The target is the lipid-binding serum glycoprotein N-terminal domain-containing protein from Strongyloidea.

Target sequence: MNNGVHFSIKGAQFGASIKGRLEIGKKIRIARMSGEIKAKSESVNLDVKLVWNDFKFIPTVNMDSNVRVDFTHHLKPLKFLRKEIQKIVTSKVNSEVAKKITEAIEQQVNPRLQKLKEKMISMGYKEYDMEWTVQNNILRVVVKPKR

Starting binder sequence: DDRDDQLIIDVSVDDKGNAEAIIKRKLGGKSKSSRYILIKTKKNEASLLREGLKVLELLASGKLDFIPIRSQ

All structures and binding outcomes here are computed, not measured.

What happens with glutamine in place of Leu49 and lysine in place of Glu57, both on the binder's helix? Computed binding goes down sharply, and the model finds no reliable pose. Leu49 normally rests against the target's Phe57 and Trp132, while Glu57 forms a salt bridge with the target's Arg112. A polar group among aromatic rings and a positive charge facing arginine are both plausible culprits. The starting binder remains the working design.

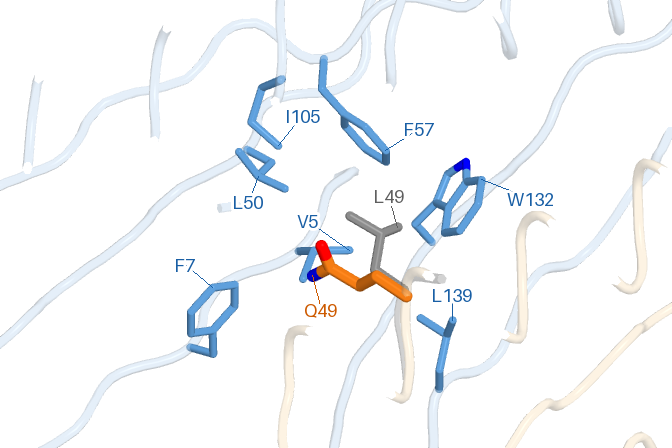
Gln49, overlaid on the earlier pose near the target's Phe57 and Trp132, with the old side chain gray, the new one orange and target residues blue. Only one of the repeated predictions is pictured each time, with dashes for its possible hydrogen bonds; the text goes by what most predictions agree on, which may be fewer bonds.

How does the binder fare with leucine in place of Ile8 and isoleucine in place of Glu57? It is far less likely to bind, by the model, which cannot place it confidently. Ile8, on the binder's first strand, lies against the target's Arg140 and Val142, and leucine is generally less suited to strands. Isoleucine at 57 cannot form the salt bridge. Either substitution could be responsible.

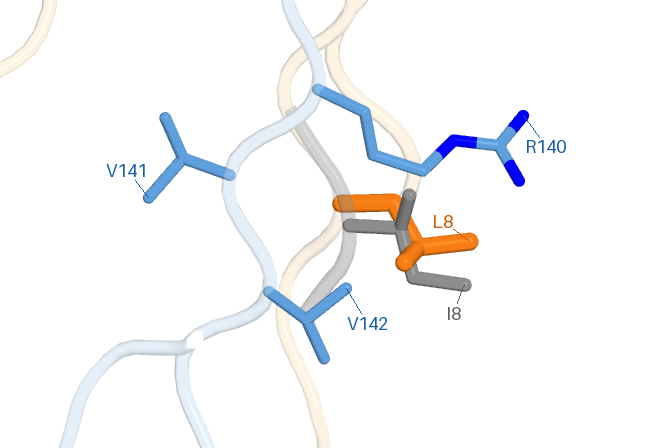
Leucine in place of Ile8, beside the target's Arg140, Val141 and Val142.

What about tyrosine in place of Leu7 on the strand, with aspartate in place of Gly52 on the helix? Predicted affinity is much lower, with no dependable pose. Leu7 touches the target's Val143 and hydrogen-bonds to it, backbone to backbone, while Gly52 only grazes the target's Leu139. Tyrosine may crowd the paired strands, or aspartate may bury a charge against a hydrophobic surface.

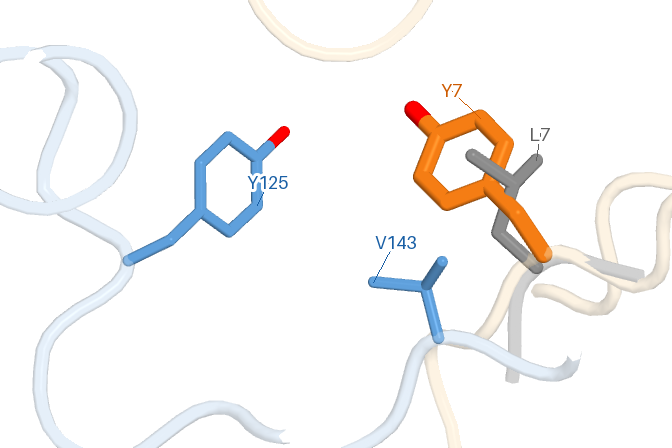
Tyrosine in place of Leu7, with the target's Tyr125 and Val143.

What does threonine in place of Glu45 do on the helix? Predicted binding is improved. Glutamate contacts the target's Phe7, and threonine keeps that contact while also reaching the target's Val134. A short, uncharged side chain with a methyl group probably suits this nonpolar patch better. Elsewhere, the binder's Leu48 picks up the target's Ile138, and the backbone of its Ile69 hydrogen-bonds to the target's Tyr125. This becomes the working design.

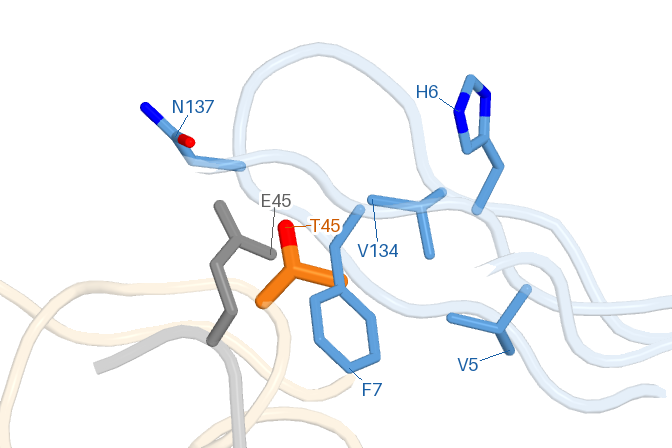
Threonine in place of Glu45, near the target's Phe7 and Val134.

Further along the helix, what comes of isoleucine in place of Leu53 and phenylalanine in place of Leu56? Computed binding goes down steeply, and no convincing complex forms. In the working design, Leu53 meets the target's Arg112 and Leu113, and Leu56 nestles among its Leu116, Met130, Trp132 and Val141. A rigid ring may not fit such close surroundings, though this design cannot separate the two substitutions.

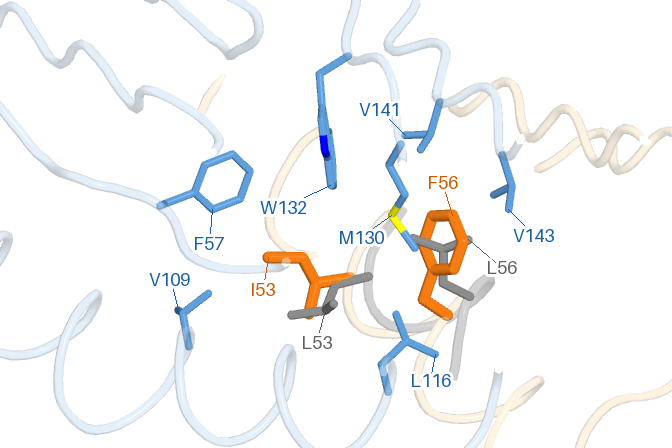
Phenylalanine in place of Leu56 and isoleucine in place of Leu53, with target residues including Leu116, Met130 and Trp132.

How does the strand respond to leucine in place of Asp5 and valine in place of Ile9? Predicted affinity is lower. Asp5 lies against the target's Tyr128 and hydrogen-bonds to it. Leucine gives up that bond but touches both Tyr128 and the target's Tyr125. Valine preserves the backbone pairing with the target's Val141, so the lost hydrogen bond is one possible cause.

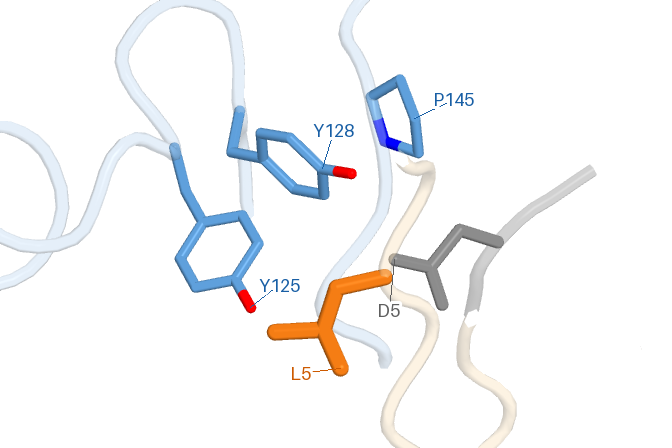
Leucine in place of Asp5, with the target's Tyr125, Tyr128 and Pro145.

What if the binder's C-terminal tail has aspartate in place of both Pro68 and Arg70? The design is less likely to bind, by the model. Pro68 leans on the target's Tyr125, and Arg70 brushes its Met123 and Tyr125. Neither aspartate holds a lasting contact, which suggests that short, acidic side chains have little to offer this uncharged surface.

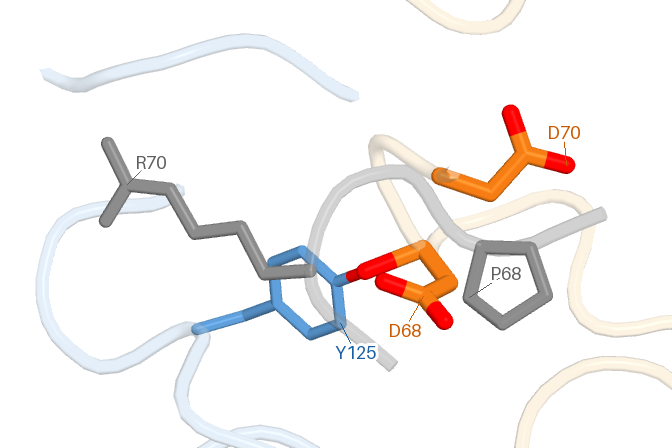
Aspartate in place of Pro68 and Arg70 near the target's Tyr125, with the earlier binder overlaid on the new pose.

What is the effect of arginine in place of Gln6 and glutamine in place of Gly52? Predicted binding is essentially unchanged. Arg6 keeps the strand's contact with the target's Val142 and reaches its Lys144, bringing like charges together. Gln52 goes much further than glycine, touching the target's Trp132, Leu139 and Val141 and hydrogen-bonding to the Leu139 backbone. Meanwhile, the binder's Asp5 loses its hydrogen bond and Thr45 slips off the target's Val134. Gains and losses may cancel, and neither substitution is kept.

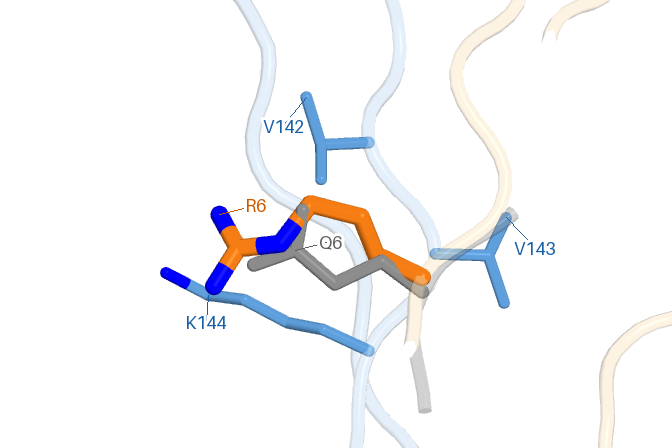
Arginine in place of Gln6, beside the target's Val142 and Lys144.

What does leucine in place of Asp5 do by itself? Computed binding goes down. Leucine again touches the target's Tyr125 and Tyr128, now with a hydrogen bond from its backbone to Tyr128. The binder's Asp2 moves onto these tyrosines too, while its Ile69 loses the hydrogen bond to Tyr125. The contacts do not clearly explain the decline, but the extra hydrophobic contact is not enough in this setting.

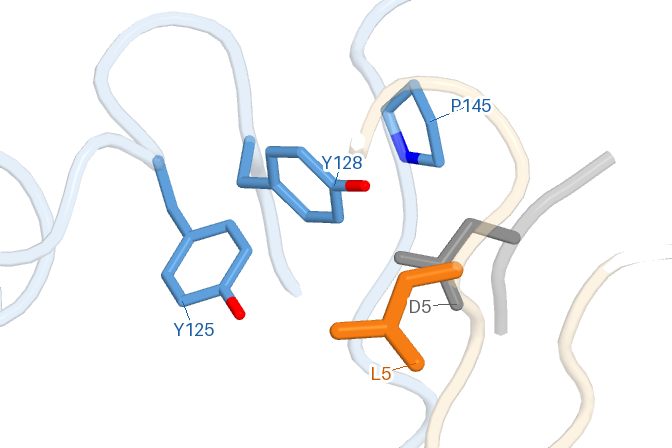
Leucine in place of Asp5, near the target's Tyr125 and Tyr128.

At the two ends of the binder, what follows from proline in place of Arg3 and tryptophan in place of Arg70? Predicted binding is reduced. Proline, like the arginine before it, only skims the target's Pro145. Tryptophan settles against the target's Met123, where arginine made glancing contact with Met123 and Tyr125. Nothing in these contacts accounts for the drop, and the working design stays as it is.

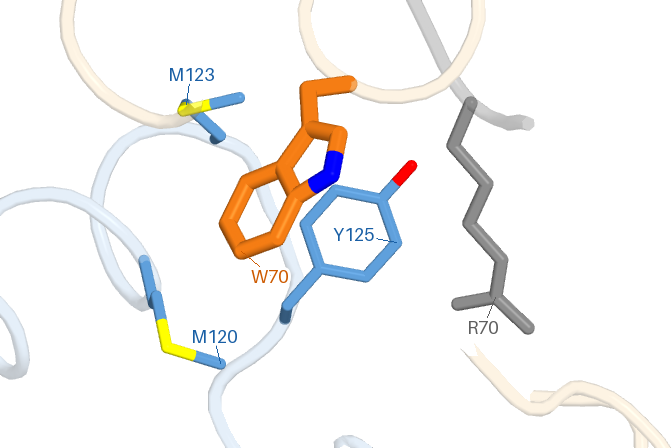
Tryptophan in place of Arg70 near the target's Met120, Met123 and Tyr125, with the earlier binder overlaid on the new pose.

How about asparagine in place of Asp2, together with leucine in place of Asp5? Computed binding goes up. Leu5 contacts the target's Tyr125 and Tyr128 as it does alone, so the turnaround points to Asn2, at least alongside leucine. The contacts show little reason: Asp2 grazes the target's Tyr128 and Pro145, Asn2 grazes only Tyr128, and the binder's Leu56, Ala60 and Ile69 lose some interactions. Perhaps a less acidic N-terminus sits more comfortably beside the tyrosines. Both substitutions join Thr45 in the working design.

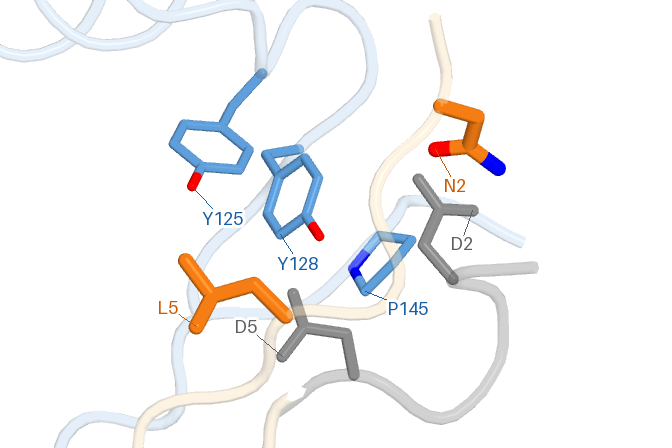
Leucine in place of Asp5 and asparagine in place of Asp2, with the target's Tyr125, Tyr128 and Pro145.

What happens on the helix with methionine in place of Thr45 and tyrosine in place of Glu57? Predicted affinity is far lower. Methionine keeps the contacts with the target's Phe7 and Val134 and extends to its Val5. Tyrosine, however, trades the salt bridge with the target's Arg112 for a faint touch on its Leu116. That exchange looks the likelier cause, although methionine is not tested alone.

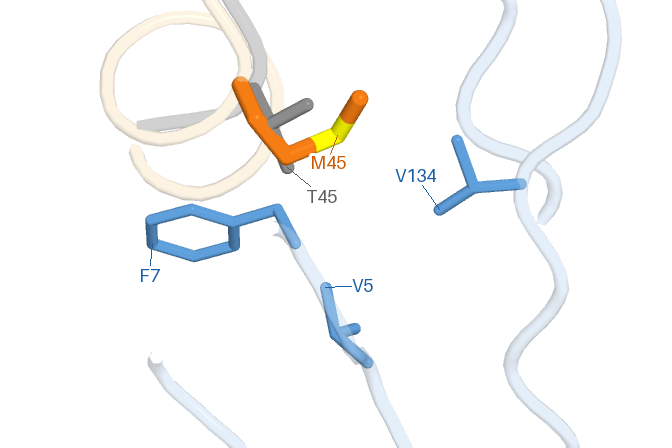
Methionine in place of Thr45, beside the target's Val5, Phe7 and Val134.

And with isoleucine in place of Lys43, just before the helix, and aspartate in place of Glu57? The design is much less likely to bind, by the model. Yet isoleucine still touches the target's Asn137, as lysine does, and aspartate still forms the salt bridge with its Arg112. The contacts leave this unexplained. Glutamate's longer reach may matter, or isoleucine may suit the loop poorly. Either way, keeping the salt bridge is no guarantee.

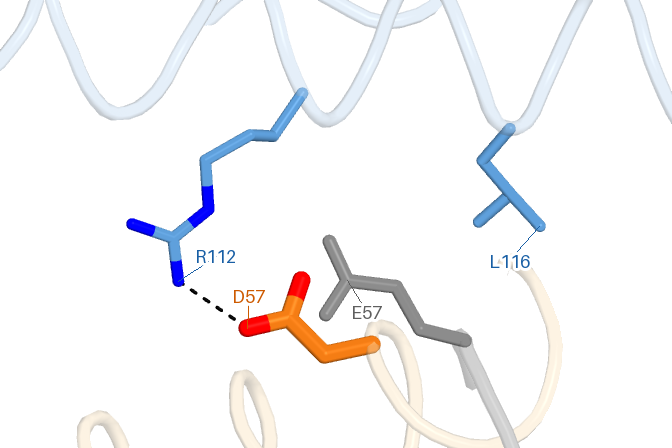
Aspartate in place of Glu57, with the target's Arg112 and Leu116.

What do isoleucine in place of Leu53 and valine in place of Ala60 bring to the helix? Predicted affinity is higher. Isoleucine keeps leucine's contact with the target's Leu113. Alanine hardly reaches the target, whereas valine sits against its Leu116 and Lys119, plausibly filling a gap. The tail also engages: the binder's Ile67 meets the target's Met123 and Tyr125, and the Pro68 backbone hydrogen-bonds to Tyr125. Both substitutions enter the working design. Since Ile53 is tolerated here, Phe56 becomes the main suspect in their earlier pairing.

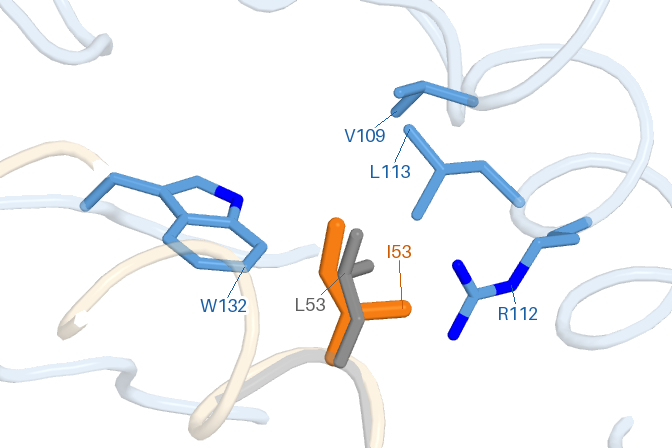
Isoleucine in place of Leu53, among the target's Val109, Arg112, Leu113 and Trp132.

How does the design do with tryptophan in place of both Arg3 and Ile53? Predicted binding is greatly reduced, and the model settles on no trustworthy pose. In the working design, Arg3 lies on the target's Pro145 and hydrogen-bonds to its Lys146 backbone, while Ile53 touches its Leu113. Leucine and isoleucine both fit at 53, so tryptophan may simply be too large, though the substitution at 3 could contribute.

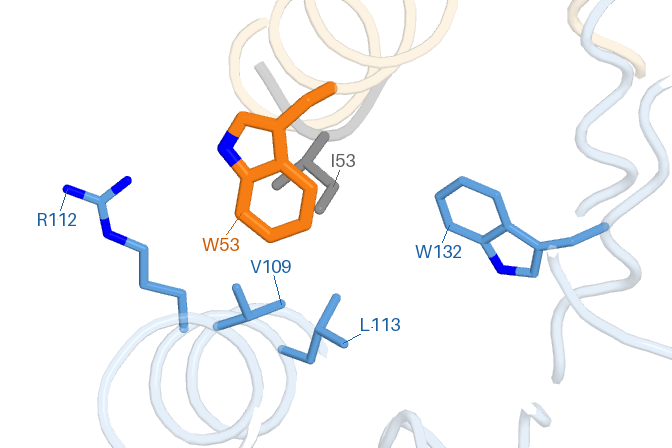
Tryptophan in place of Ile53, with the target's Val109, Arg112, Leu113 and Trp132.

What about phenylalanine in place of Leu5 and asparagine in place of Arg70? Computed binding goes down. Phenylalanine reproduces leucine's contacts with the target's Tyr125 and Tyr128. Arg70 by now has a backbone hydrogen bond to the target's Met123 and rests on Tyr125, but asparagine makes no stable contact, and the binder's Ile69 lets go of Met123 too. A loosened tail is the more apparent explanation.

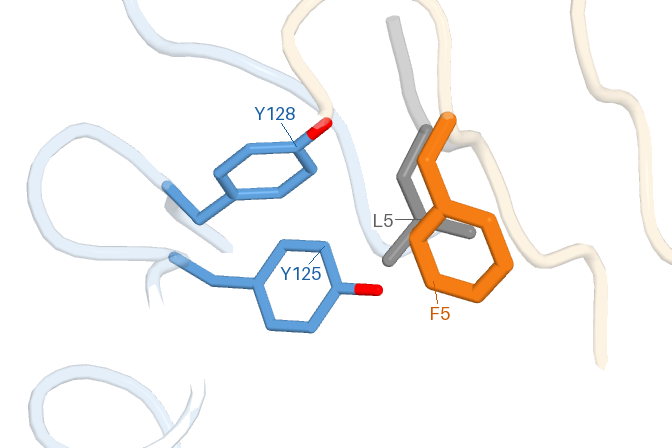
Phenylalanine in place of Leu5, beside the target's Tyr125 and Tyr128.

What does arginine in place of Ala46 do near the start of the helix? Predicted affinity is much lower. Alanine touches the target's Phe7, while arginine finds no lasting partner. The binder's Thr45 also comes off Phe7, its Lys43 leaves the target's Asn137, and its Leu5 stops leaning on the target's Tyr128. New contacts at the binder's Gln6 and Leu56 do not compensate. A long, charged side chain seems to push this end of the helix out of position.

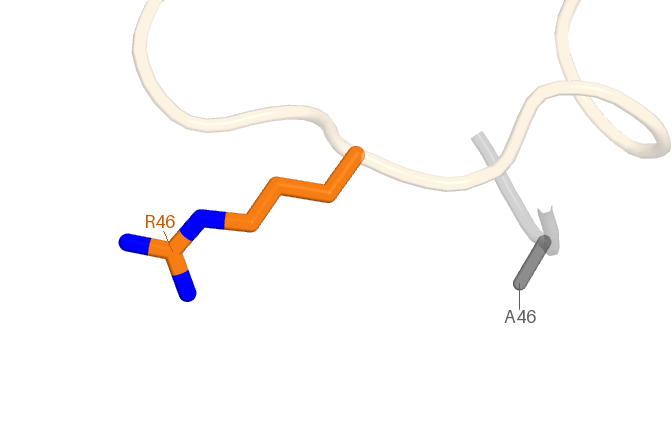
Arginine in place of Ala46, with the earlier binder overlaid on the new pose and no target residue near enough to draw.

What comes of isoleucine in place of Leu7 and aspartate in place of Arg70? This design is less likely to bind, by the model. Isoleucine retains both the side-chain contact and the backbone pairing with the target's Val143. Aspartate loses arginine's hold on the target's Met123 and Tyr125, and the binder's Ile67 and Pro68 lose their contacts there as well. Suspicion again falls on the tail.

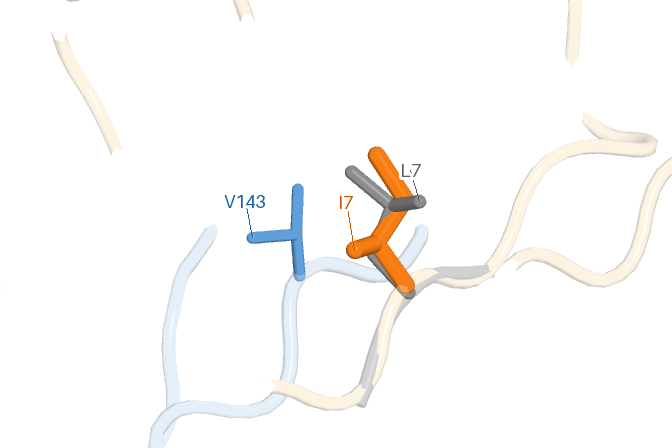
Isoleucine in place of Leu7, next to the target's Val143.

What is the result of asparagine in place of Arg3 and valine in place of Ile69? Predicted binding stays about level. Asparagine remains against the target's Pro145 but lacks the hydrogen bond to its Lys146 backbone, and valine touches the target's Met123 as isoleucine does. That hydrogen bond appears dispensable. Neither substitution is carried forward.

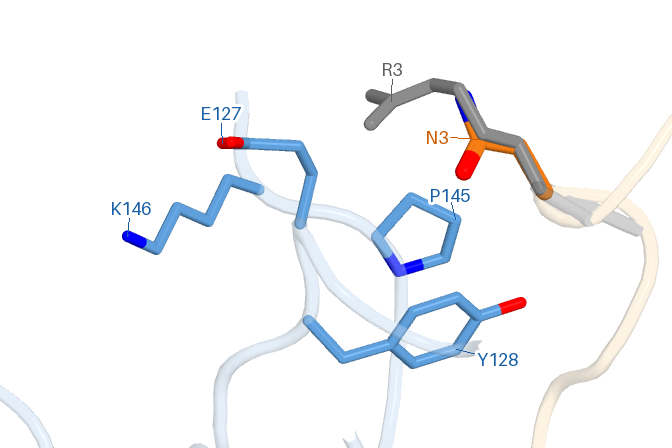
Asparagine in place of Arg3, near the target's Tyr128, Pro145 and Lys146.

The best design overall carries Asn2, Leu5, Thr45, Ile53 and Val60. Its predicted affinity is far higher than that of the starting binder, and its interface is modelled with confidence.

Final binder sequence: DNRDLQLIIDVSVDDKGNAEAIIKRKLGGKSKSSRYILIKTKKNTASLLREGIKVLELLVSGKLDFIPIRSQ

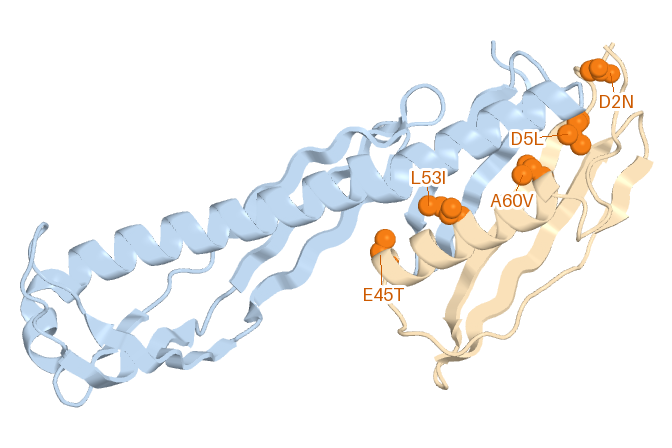
The final complex, with the target pale blue, the binder pale orange and the side chains that differ from the start shown as orange spheres.

What does this target want from a binder? The predictions favor a strand whose positions 7, 9 and 11 pair, backbone to backbone, with the target's Val143, Val141 and Leu139, supported by the binder's Ile8 and a salt bridge from its Asp10 to the target's Arg140. Leucine at binder position 5 lies against the target's Tyr125 and Tyr128, but it is favored only in company with Asn2.

On the helix, the predictions favor small, uncharged residues near the target's Phe7, namely Thr45 and Ala46. These are followed by moderately sized aliphatic side chains (Leu48, Leu49, Ile53, Leu56 and Val60) covering the hydrophobic surface around the target's Leu113, Leu116, Trp132 and Leu139. Glutamate is the preferred residue at binder position 57, facing the target's Arg112. In the tail, the binder's Ile67 through Arg70 should stay against the target's Met123 and Tyr125.

The clearest thing to avoid is arginine at binder position 46. Replacing Glu57 or Arg70, making position 49 polar, or putting aromatic rings at 7, 53 or 56 also accompanies lower predicted binding, though always alongside another substitution. Additional contacts alone do not reliably raise computed binding: the model favors modest side chains that fit while leaving strand, helix and tail in place.